Side-chain substitutions in an antibody Fv against a bacterial nucleotidyltransferase domain

A surface that mixes positive, negative and hydrophobic side chains is awkward to complement, because a charge that pairs with one residue may repel its neighbour. The site considered here, formed by helices and a short loop on a bacterial polymerase beta nucleotidyltransferase domain-containing protein, posed that problem. All structures and binding outcomes below were computed, and none was measured.

Target sequence: MKFGMTVEQYQLLNKLVIQPLKNHNAHVFIFGSRVNLKHHPHSDVDILFRLGGATLPSGFLSRIKEDIEESRFPFTIDLVDEAELASSYRDSVLKTIVEV

Starting Fv: VH: DVQLQESGPSLVKPSQTLSLTCSVTGDSVRARRWSWIRKFPGNRLEYMGFVDKDGTKYYNPSLKSRISITRDTSKNQYYLDLNSVTTEDTATYYCANSVRRYWGQGTLVTVSA VL: DIVLTQSPATLSVTPGNSVSLSCRASQSVGDMLHWYQQKSHESPRLLIKYADLRVSGIPSRFSGSGSGTDFTLSINSVETEDFGMYFCQQDFSDLYTFGGGTKLEIK

This is the structural model for those sequences.
């Protein structure tokens, strides 16, 4: 179990979301309740990505969201660009990140 | 289930505008990205471009001055216009969803005098 | 543009035998390489996405491998319904590109 996911669920998340972001030189993190396993069974999977000057192709995020939605992955994902974090939430988000 | 269907003329004269419609059922044109792809004689596939849910568009640079992709969300359709066609634009034209899982049947458009 | 080169252009095979189709990218695309089958008078059918993830409903005799610039589609025990064109496609860059195709034919 990783972040409250089975090995198969995590492998699918990695294949459809994490690795595509890394292919474009992003650093990718899981955050939120699944880091501390305080999540409820249907919690979103909260994912932060850091581009650090890298760029994504046009419509990339909407494409990977559609890929995961068409898959057998059972949870909703929340994709957060670190550069777009609201300052009021930044500290609480960054306390719980785990790089993947 | 999602279904896409191309419609439009099968014959277009050189210098005219090729205009095609993709009708979508089972999903919302407003909610997704939608693409046009064509296959030339000799089995070469070319990605033409897309229109995204926010209205953002991408066009293949080789077509940029001639192509327009638009949509009508009230009719759940999106469109291809390709201006100033030549015989080299003869191809089977496909509409497809963003992840290219769902494709239309394809429509052969011949450009001939 | 990222150029995808497929080889061989034509592959003749007796049903029951296994084959491998090659796709080579002009620059790294990570694992963002996808495979399609297209039979005569049909639309392309997505088989494999992200190099090795078989799409739901695709027979287990189809498998993919590779990353970076060199990719392979394998078909174990080819069946008569498998004959047709096979294309690779990348969506790493803004401009998606397709390979030139491999024709899989009987004998």

Binder residues are marked HC (heavy chain) or LC (light chain), and unmarked residues belong to the target. Numbering runs sequentially along each chain and follows no antibody scheme. Each round tested a substitution on the running best, initially the starting Fv.

Round 1. LC Tyr96Asn shortened a CDR-L3 residue that hydrogen-bonded to target Arg63. The predicted outcome for binding was essentially no change, and the substitution was not kept. The asparagine held no steady contact, suggesting that the tyrosine's hydrogen bond contributed little.

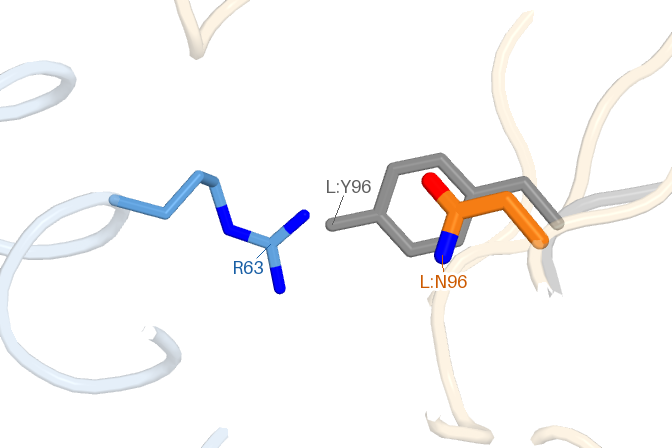
LC Tyr96Asn beside target Arg63, with the old side chain in gray, the new one in orange and target residues in blue. Dashes in these pictures mark polar contacts in a single prediction; the text goes by what most predictions agree on, which may be fewer bonds.

Round 2. LC Leu53Trp enlarged a CDR-L2 residue that rested against target Lys15 and Leu16. Relative to the running best, the variant was predicted to bind worse, so leucine stayed. Tryptophan reached Leu12 and retained Lys15 but left Leu16, and its broad, rigid ring probably fitted this hydrophobic patch less snugly.

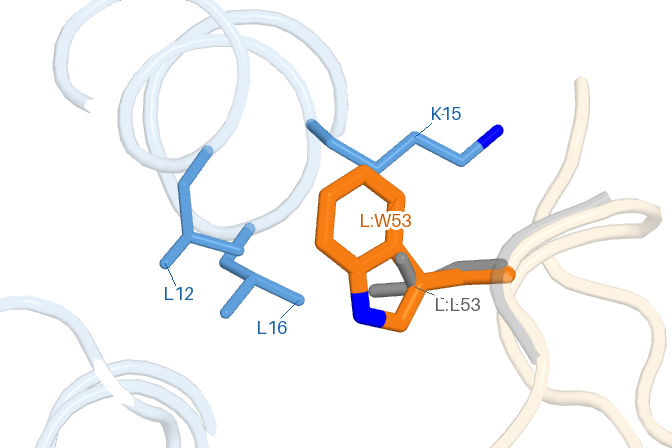
LC Leu53Trp with target Leu12, Lys15 and Leu16.

Round 3. HC Arg101Glu reversed a CDR-H3 charge that only grazed target Glu70. With this substitution, the Fv was expected to bind worse, and it was dropped. The glutamate found no steady partner. HC Arg32 gained a salt bridge to Glu70, but the HC Asn97 hydrogen bond to Glu70 and the LC Lys49 salt bridge to Asp67 disappeared. Negative charge beside this acidic stretch was plausibly unfavourable.

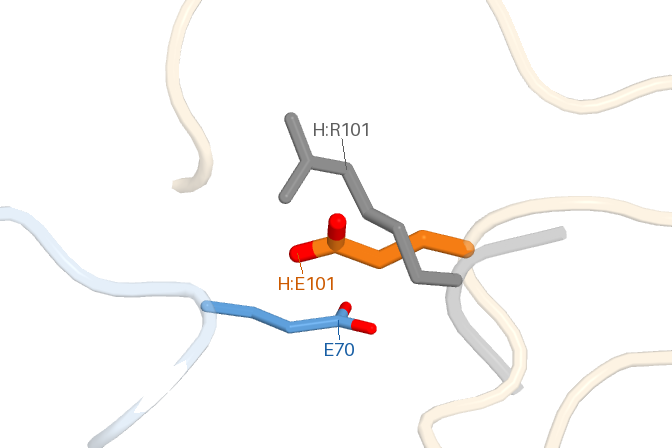
HC Arg101Glu with target Glu70.

Round 4. LC Asp91Asn neutralised a CDR-L3 residue that engaged target Arg63 through a salt bridge, packing and a backbone hydrogen bond. The variant ranked far below the running best as a predicted binder and was discarded. It could not be placed reliably on the target. Since asparagine nearly matches aspartate in shape, the charge seemed important in this version of the Fv.

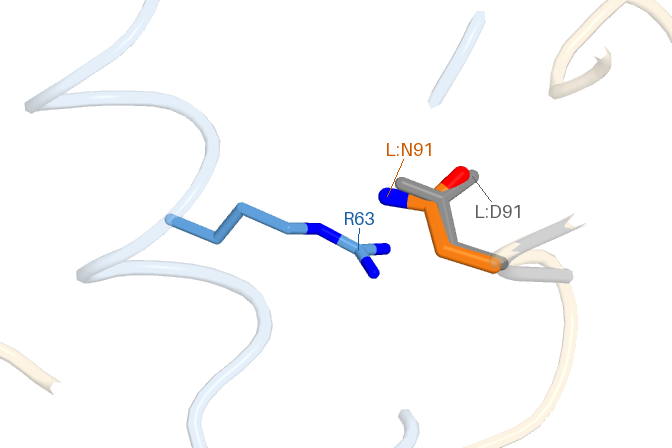
LC Asp91Asn with target Arg63, the variant laid onto the earlier design's pose.

Round 5. LC Asp91Ser put a small hydroxyl side chain in place of the same partner of Arg63. Predicted affinity was compromised, and aspartate remained. The Fv adopted a different pose, with the serine hydrogen-bonded to Glu66, hinting that the aspartate had helped set the starting orientation.

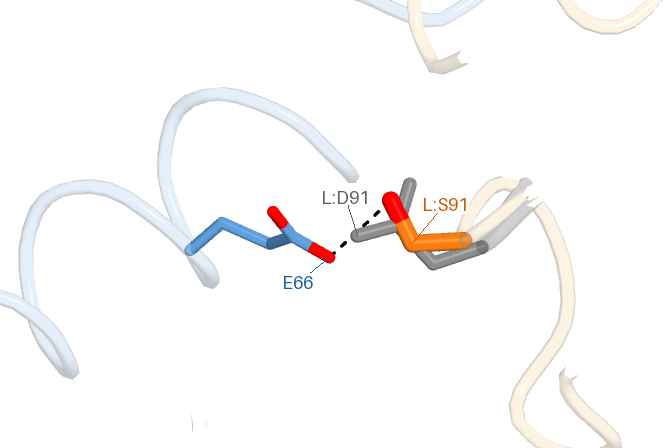
LC Asp91Ser with target Glu66, the old binder laid onto the new pose.

Round 6. LC Asp91Tyr exchanged that salt-bridging aspartate for an aromatic ring. The prediction flagged a large affinity loss, and the substitution was rejected. No trustworthy pose emerged, so there were no contacts to interpret. In this background, the ring apparently could not stand in for the charge.

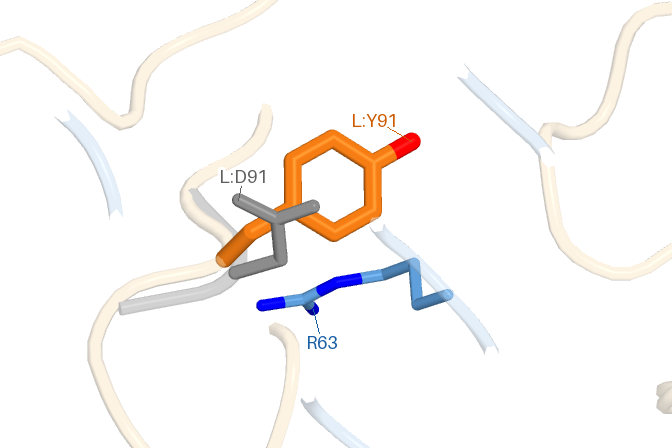
LC Asp91Tyr with target Arg63, the variant laid onto the earlier design's pose.

Round 7. HC Lys53Glu reversed the charge of a CDR-H2 residue that brushed target Ser62. The computed outcome was an improvement, making this the running best. The glutamate hydrogen-bonded to Ser62, and HC Asn97 gained a hydrogen bond to Glu66. A carboxylate accepts readily from a serine hydroxyl, which may explain the gain.

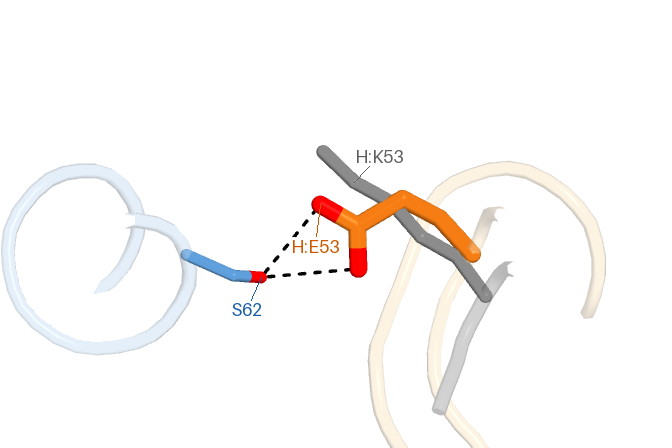
HC Lys53Glu with target Ser62.

Round 8. HC Arg33Asn replaced a CDR-H1 arginine that hydrogen-bonded to the backbone of target Gly59 while lying near the likewise positive Arg63. Compared with the running best, it was predicted to bind better and was carried forward. The asparagine only skimmed Gly59 and Ser62, while HC Val99 now packed against Arg63. Relief of repulsion was the likely benefit, although HC Arg100 now lay near Arg63 and HC Asp27 near Glu66, both like-charge pairings.

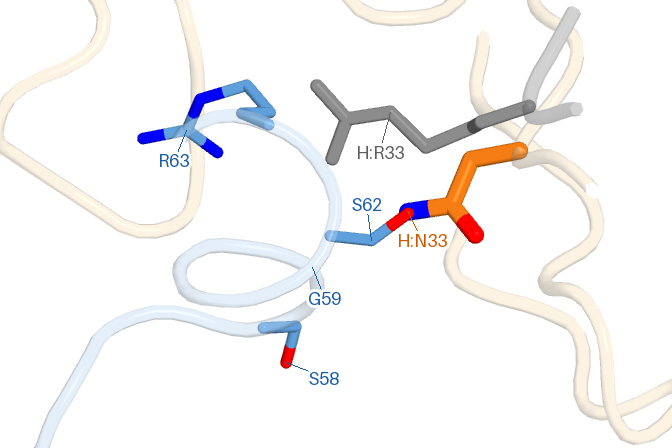
HC Arg33Asn with target Ser58, Gly59, Ser62 and Arg63.

Round 9. LC Asp52Gly removed a CDR-L2 side chain that formed a salt bridge with target Lys15. The resulting Fv was expected to bind about equally well, so the running best stood. Glycine made no lasting contact. LC Asp31 also paired with Lys15, perhaps making this bridge redundant.

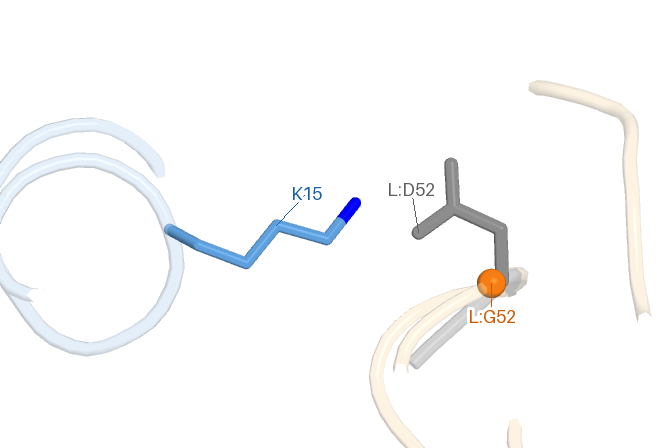
LC Asp52Gly with target Lys15.

Round 10. LC Lys49Tyr altered a framework residue salt-bridged to target Asp67. The variant ranked alongside the running best in predicted binding and was not adopted. Tyrosine leaned on Leu16 instead, and heavy-chain contacts shifted, with HC Arg32 gaining a bridge to Glu70. The new interactions may have roughly offset those lost.

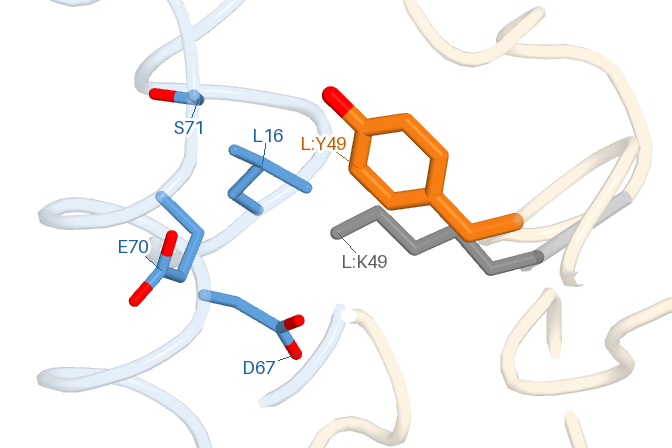
LC Lys49Tyr with target Leu16, Asp67, Glu70 and Ser71.

Round 11. LC Met32Val shortened a CDR-L1 residue that packed against target Phe60. Modelled affinity fell, and methionine was retained. Valine lost Phe60 and made only glancing contact with Asn23. The branched side chain probably lacked the reach to fill the space that flexible methionine had occupied.

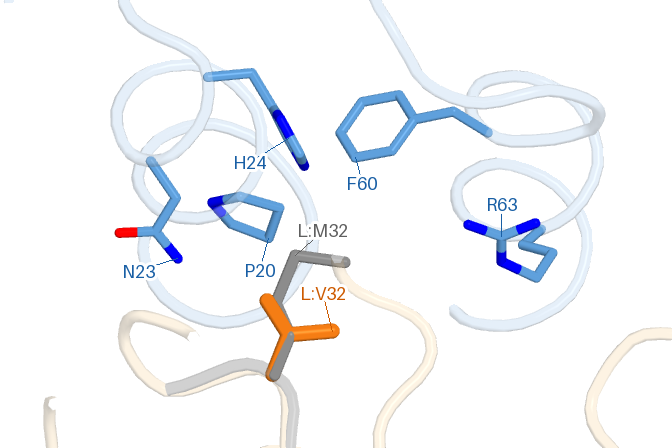
LC Met32Val with target Pro20, Asn23, His24, Phe60 and Arg63.

Round 12. HC Ser98Arg lengthened a CDR-H3 residue that hydrogen-bonded to target Glu66. It was flagged as a predicted affinity loss and set aside. The arginine gave up Glu66, bonded to the backbone of Ser58 and Gly59, and lay against Gly59 and Arg63, while HC Phe50 lost its packing on the loop. As in round 8, positive charge beside Arg63 appeared costly despite the backbone bonding.

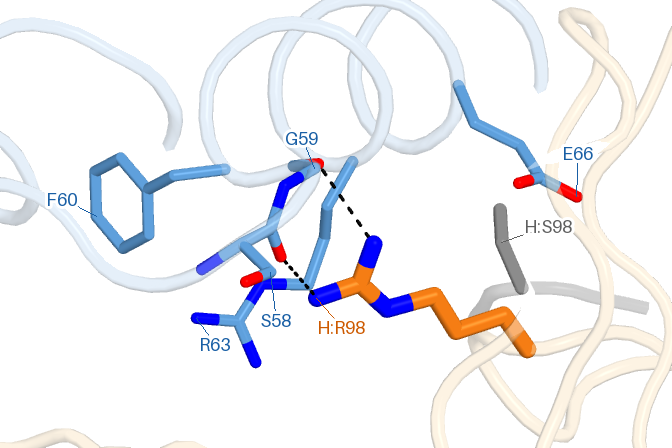
HC Ser98Arg with target Ser58, Gly59, Phe60, Arg63 and Glu66.

Round 13. LC Asp91Tyr was tried again, now in the Fv carrying HC Lys53Glu + HC Arg33Asn, where the aspartate still bridged to target Arg63. The predicted outcome was little change, and aspartate stayed. Tyrosine preserved the packing and backbone hydrogen bond without the salt bridge. The contrast with round 6 suggested that the heavy-chain substitutions had made the pose less dependent on that charge, though their separate roles were not tested.

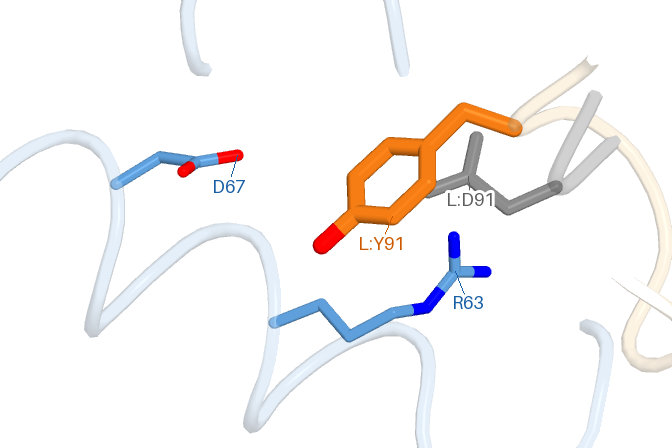
LC Asp91Tyr with target Arg63 and Asp67.

Round 14. LC Gly30Phe added a side chain at a CDR-L1 position in marginal contact with target Asn23. Relative to the running best, it was predicted to bind better, and it took over that role. The ring packed against Asn23, probably covering surface that glycine had left open. HC Asn33 also gained a hydrogen bond to the Gly59 backbone, while LC Tyr96 stopped packing on Arg63.

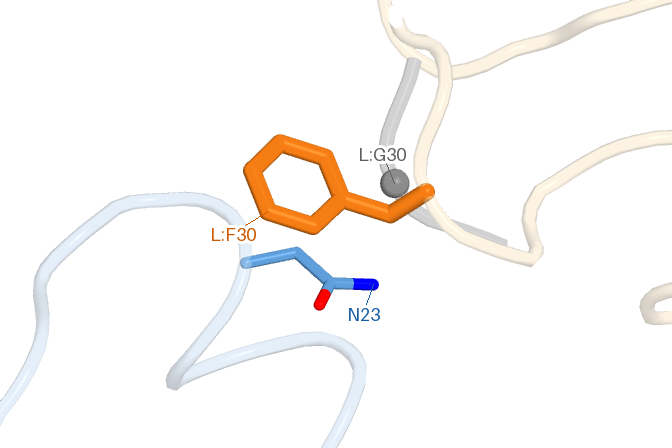
LC Gly30Phe with target Asn23.

Round 15. LC Tyr96Phe removed the hydroxyl that could hydrogen-bond to target Arg63. The variant was expected to bind about as well as the running best and was not kept. Phenylalanine packed against Arg63 instead. Together with round 1, this implied that neither the hydroxyl nor the ring was essential.

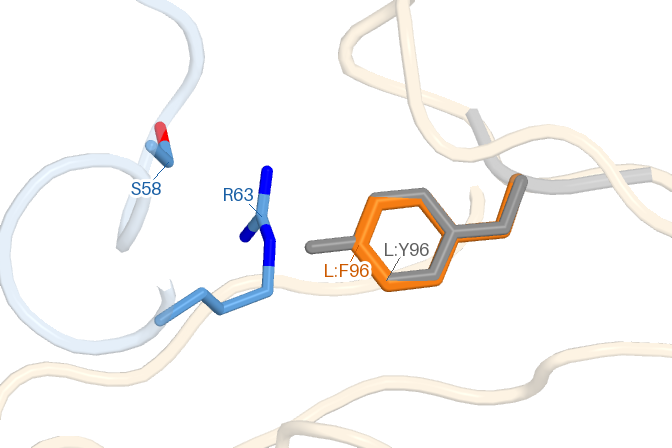
LC Tyr96Phe with target Ser58 and Arg63.

Round 16. HC Asn33Thr replaced the asparagine now bonded to the backbone of target Gly59. In predicted binding it ranked level with the running best, so asparagine remained. Threonine lay loosely near Ser62 and Glu66, supporting the inference that the gain in round 8 came from removing arginine more than from any particular bond.

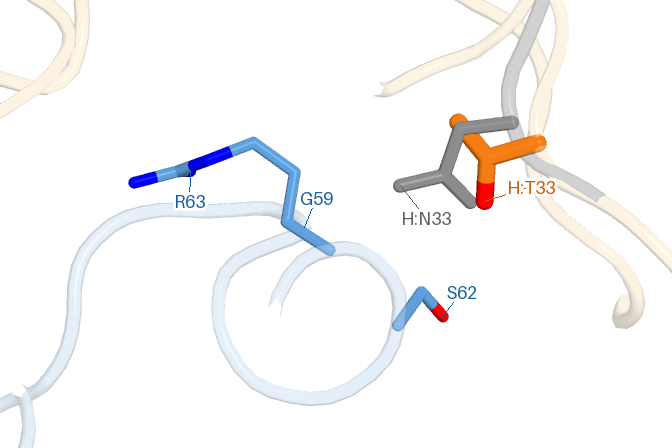
HC Asn33Thr with target Gly59, Ser62 and Arg63.

Round 17. LC Asp94Ser trimmed a CDR-L3 residue that packed on target Pro57 and hydrogen-bonded to the Ser58 backbone. Computed affinity was essentially unaltered, and the running best stood. Serine scarcely reached either residue, so these loop contacts seemed dispensable.

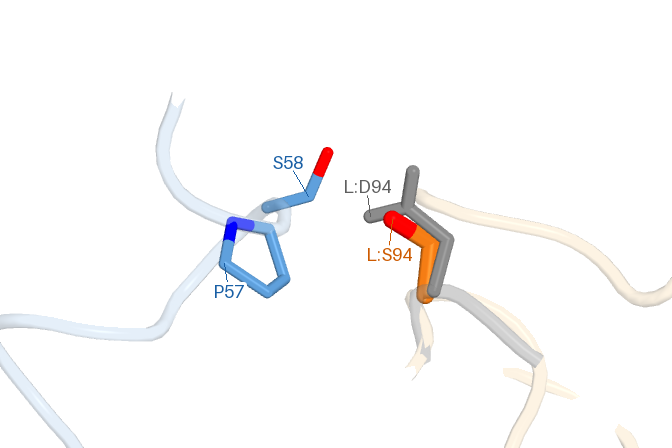
LC Asp94Ser with target Pro57 and Ser58.

The best design overall carried HC Lys53Glu + HC Arg33Asn + LC Gly30Phe. It was predicted to bind far better than the starting Fv, with a confidently modelled interface.

Final Fv: VH: DVQLQESGPSLVKPSQTLSLTCSVTGDSVRARNWSWIRKFPGNRLEYMGFVDEDGTKYYNPSLKSRISITRDTSKNQYYLDLNSVTTEDTATYYCANSVRRYWGQGTLVTVSA VL: DIVLTQSPATLSVTPGNSVSLSCRASQSVFDMLHWYQQKSHESPRLLIKYADLRVSGIPSRFSGSGSGTDFTLSINSVETEDFGMYFCQQDFSDLYTFGGGTKLEIK

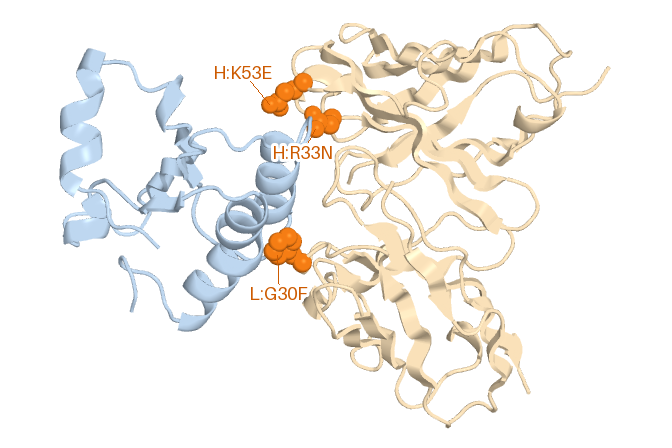
The whole final complex, with the target in pale blue, the binder in pale orange and the side chains that differ from the start as orange spheres.

Taken together, the predictions favoured careful placement of charge around target Arg63. Aspartate at LC position 91 was the most dependable partner, with tyrosine tolerated only after the heavy chain had changed. They also favoured a small neutral residue at HC position 33, serine at HC position 98 to bond with Glu66, and glutamate at HC position 53 to bond with Ser62. For packing, they favoured phenylalanine at LC position 30 against Asn23, methionine at LC position 32 near Asn23 and Phe60, and leucine at LC position 53 against Lys15 and Leu16.

LC positions 49, 52, 94 and 96 each gave up a polar contact at little predicted cost. The features to avoid, by these predictions, were arginine crowding Arg63, negative charge at HC position 101 beside Glu70, and hydrophobic side chains too short or too bulky for their patch.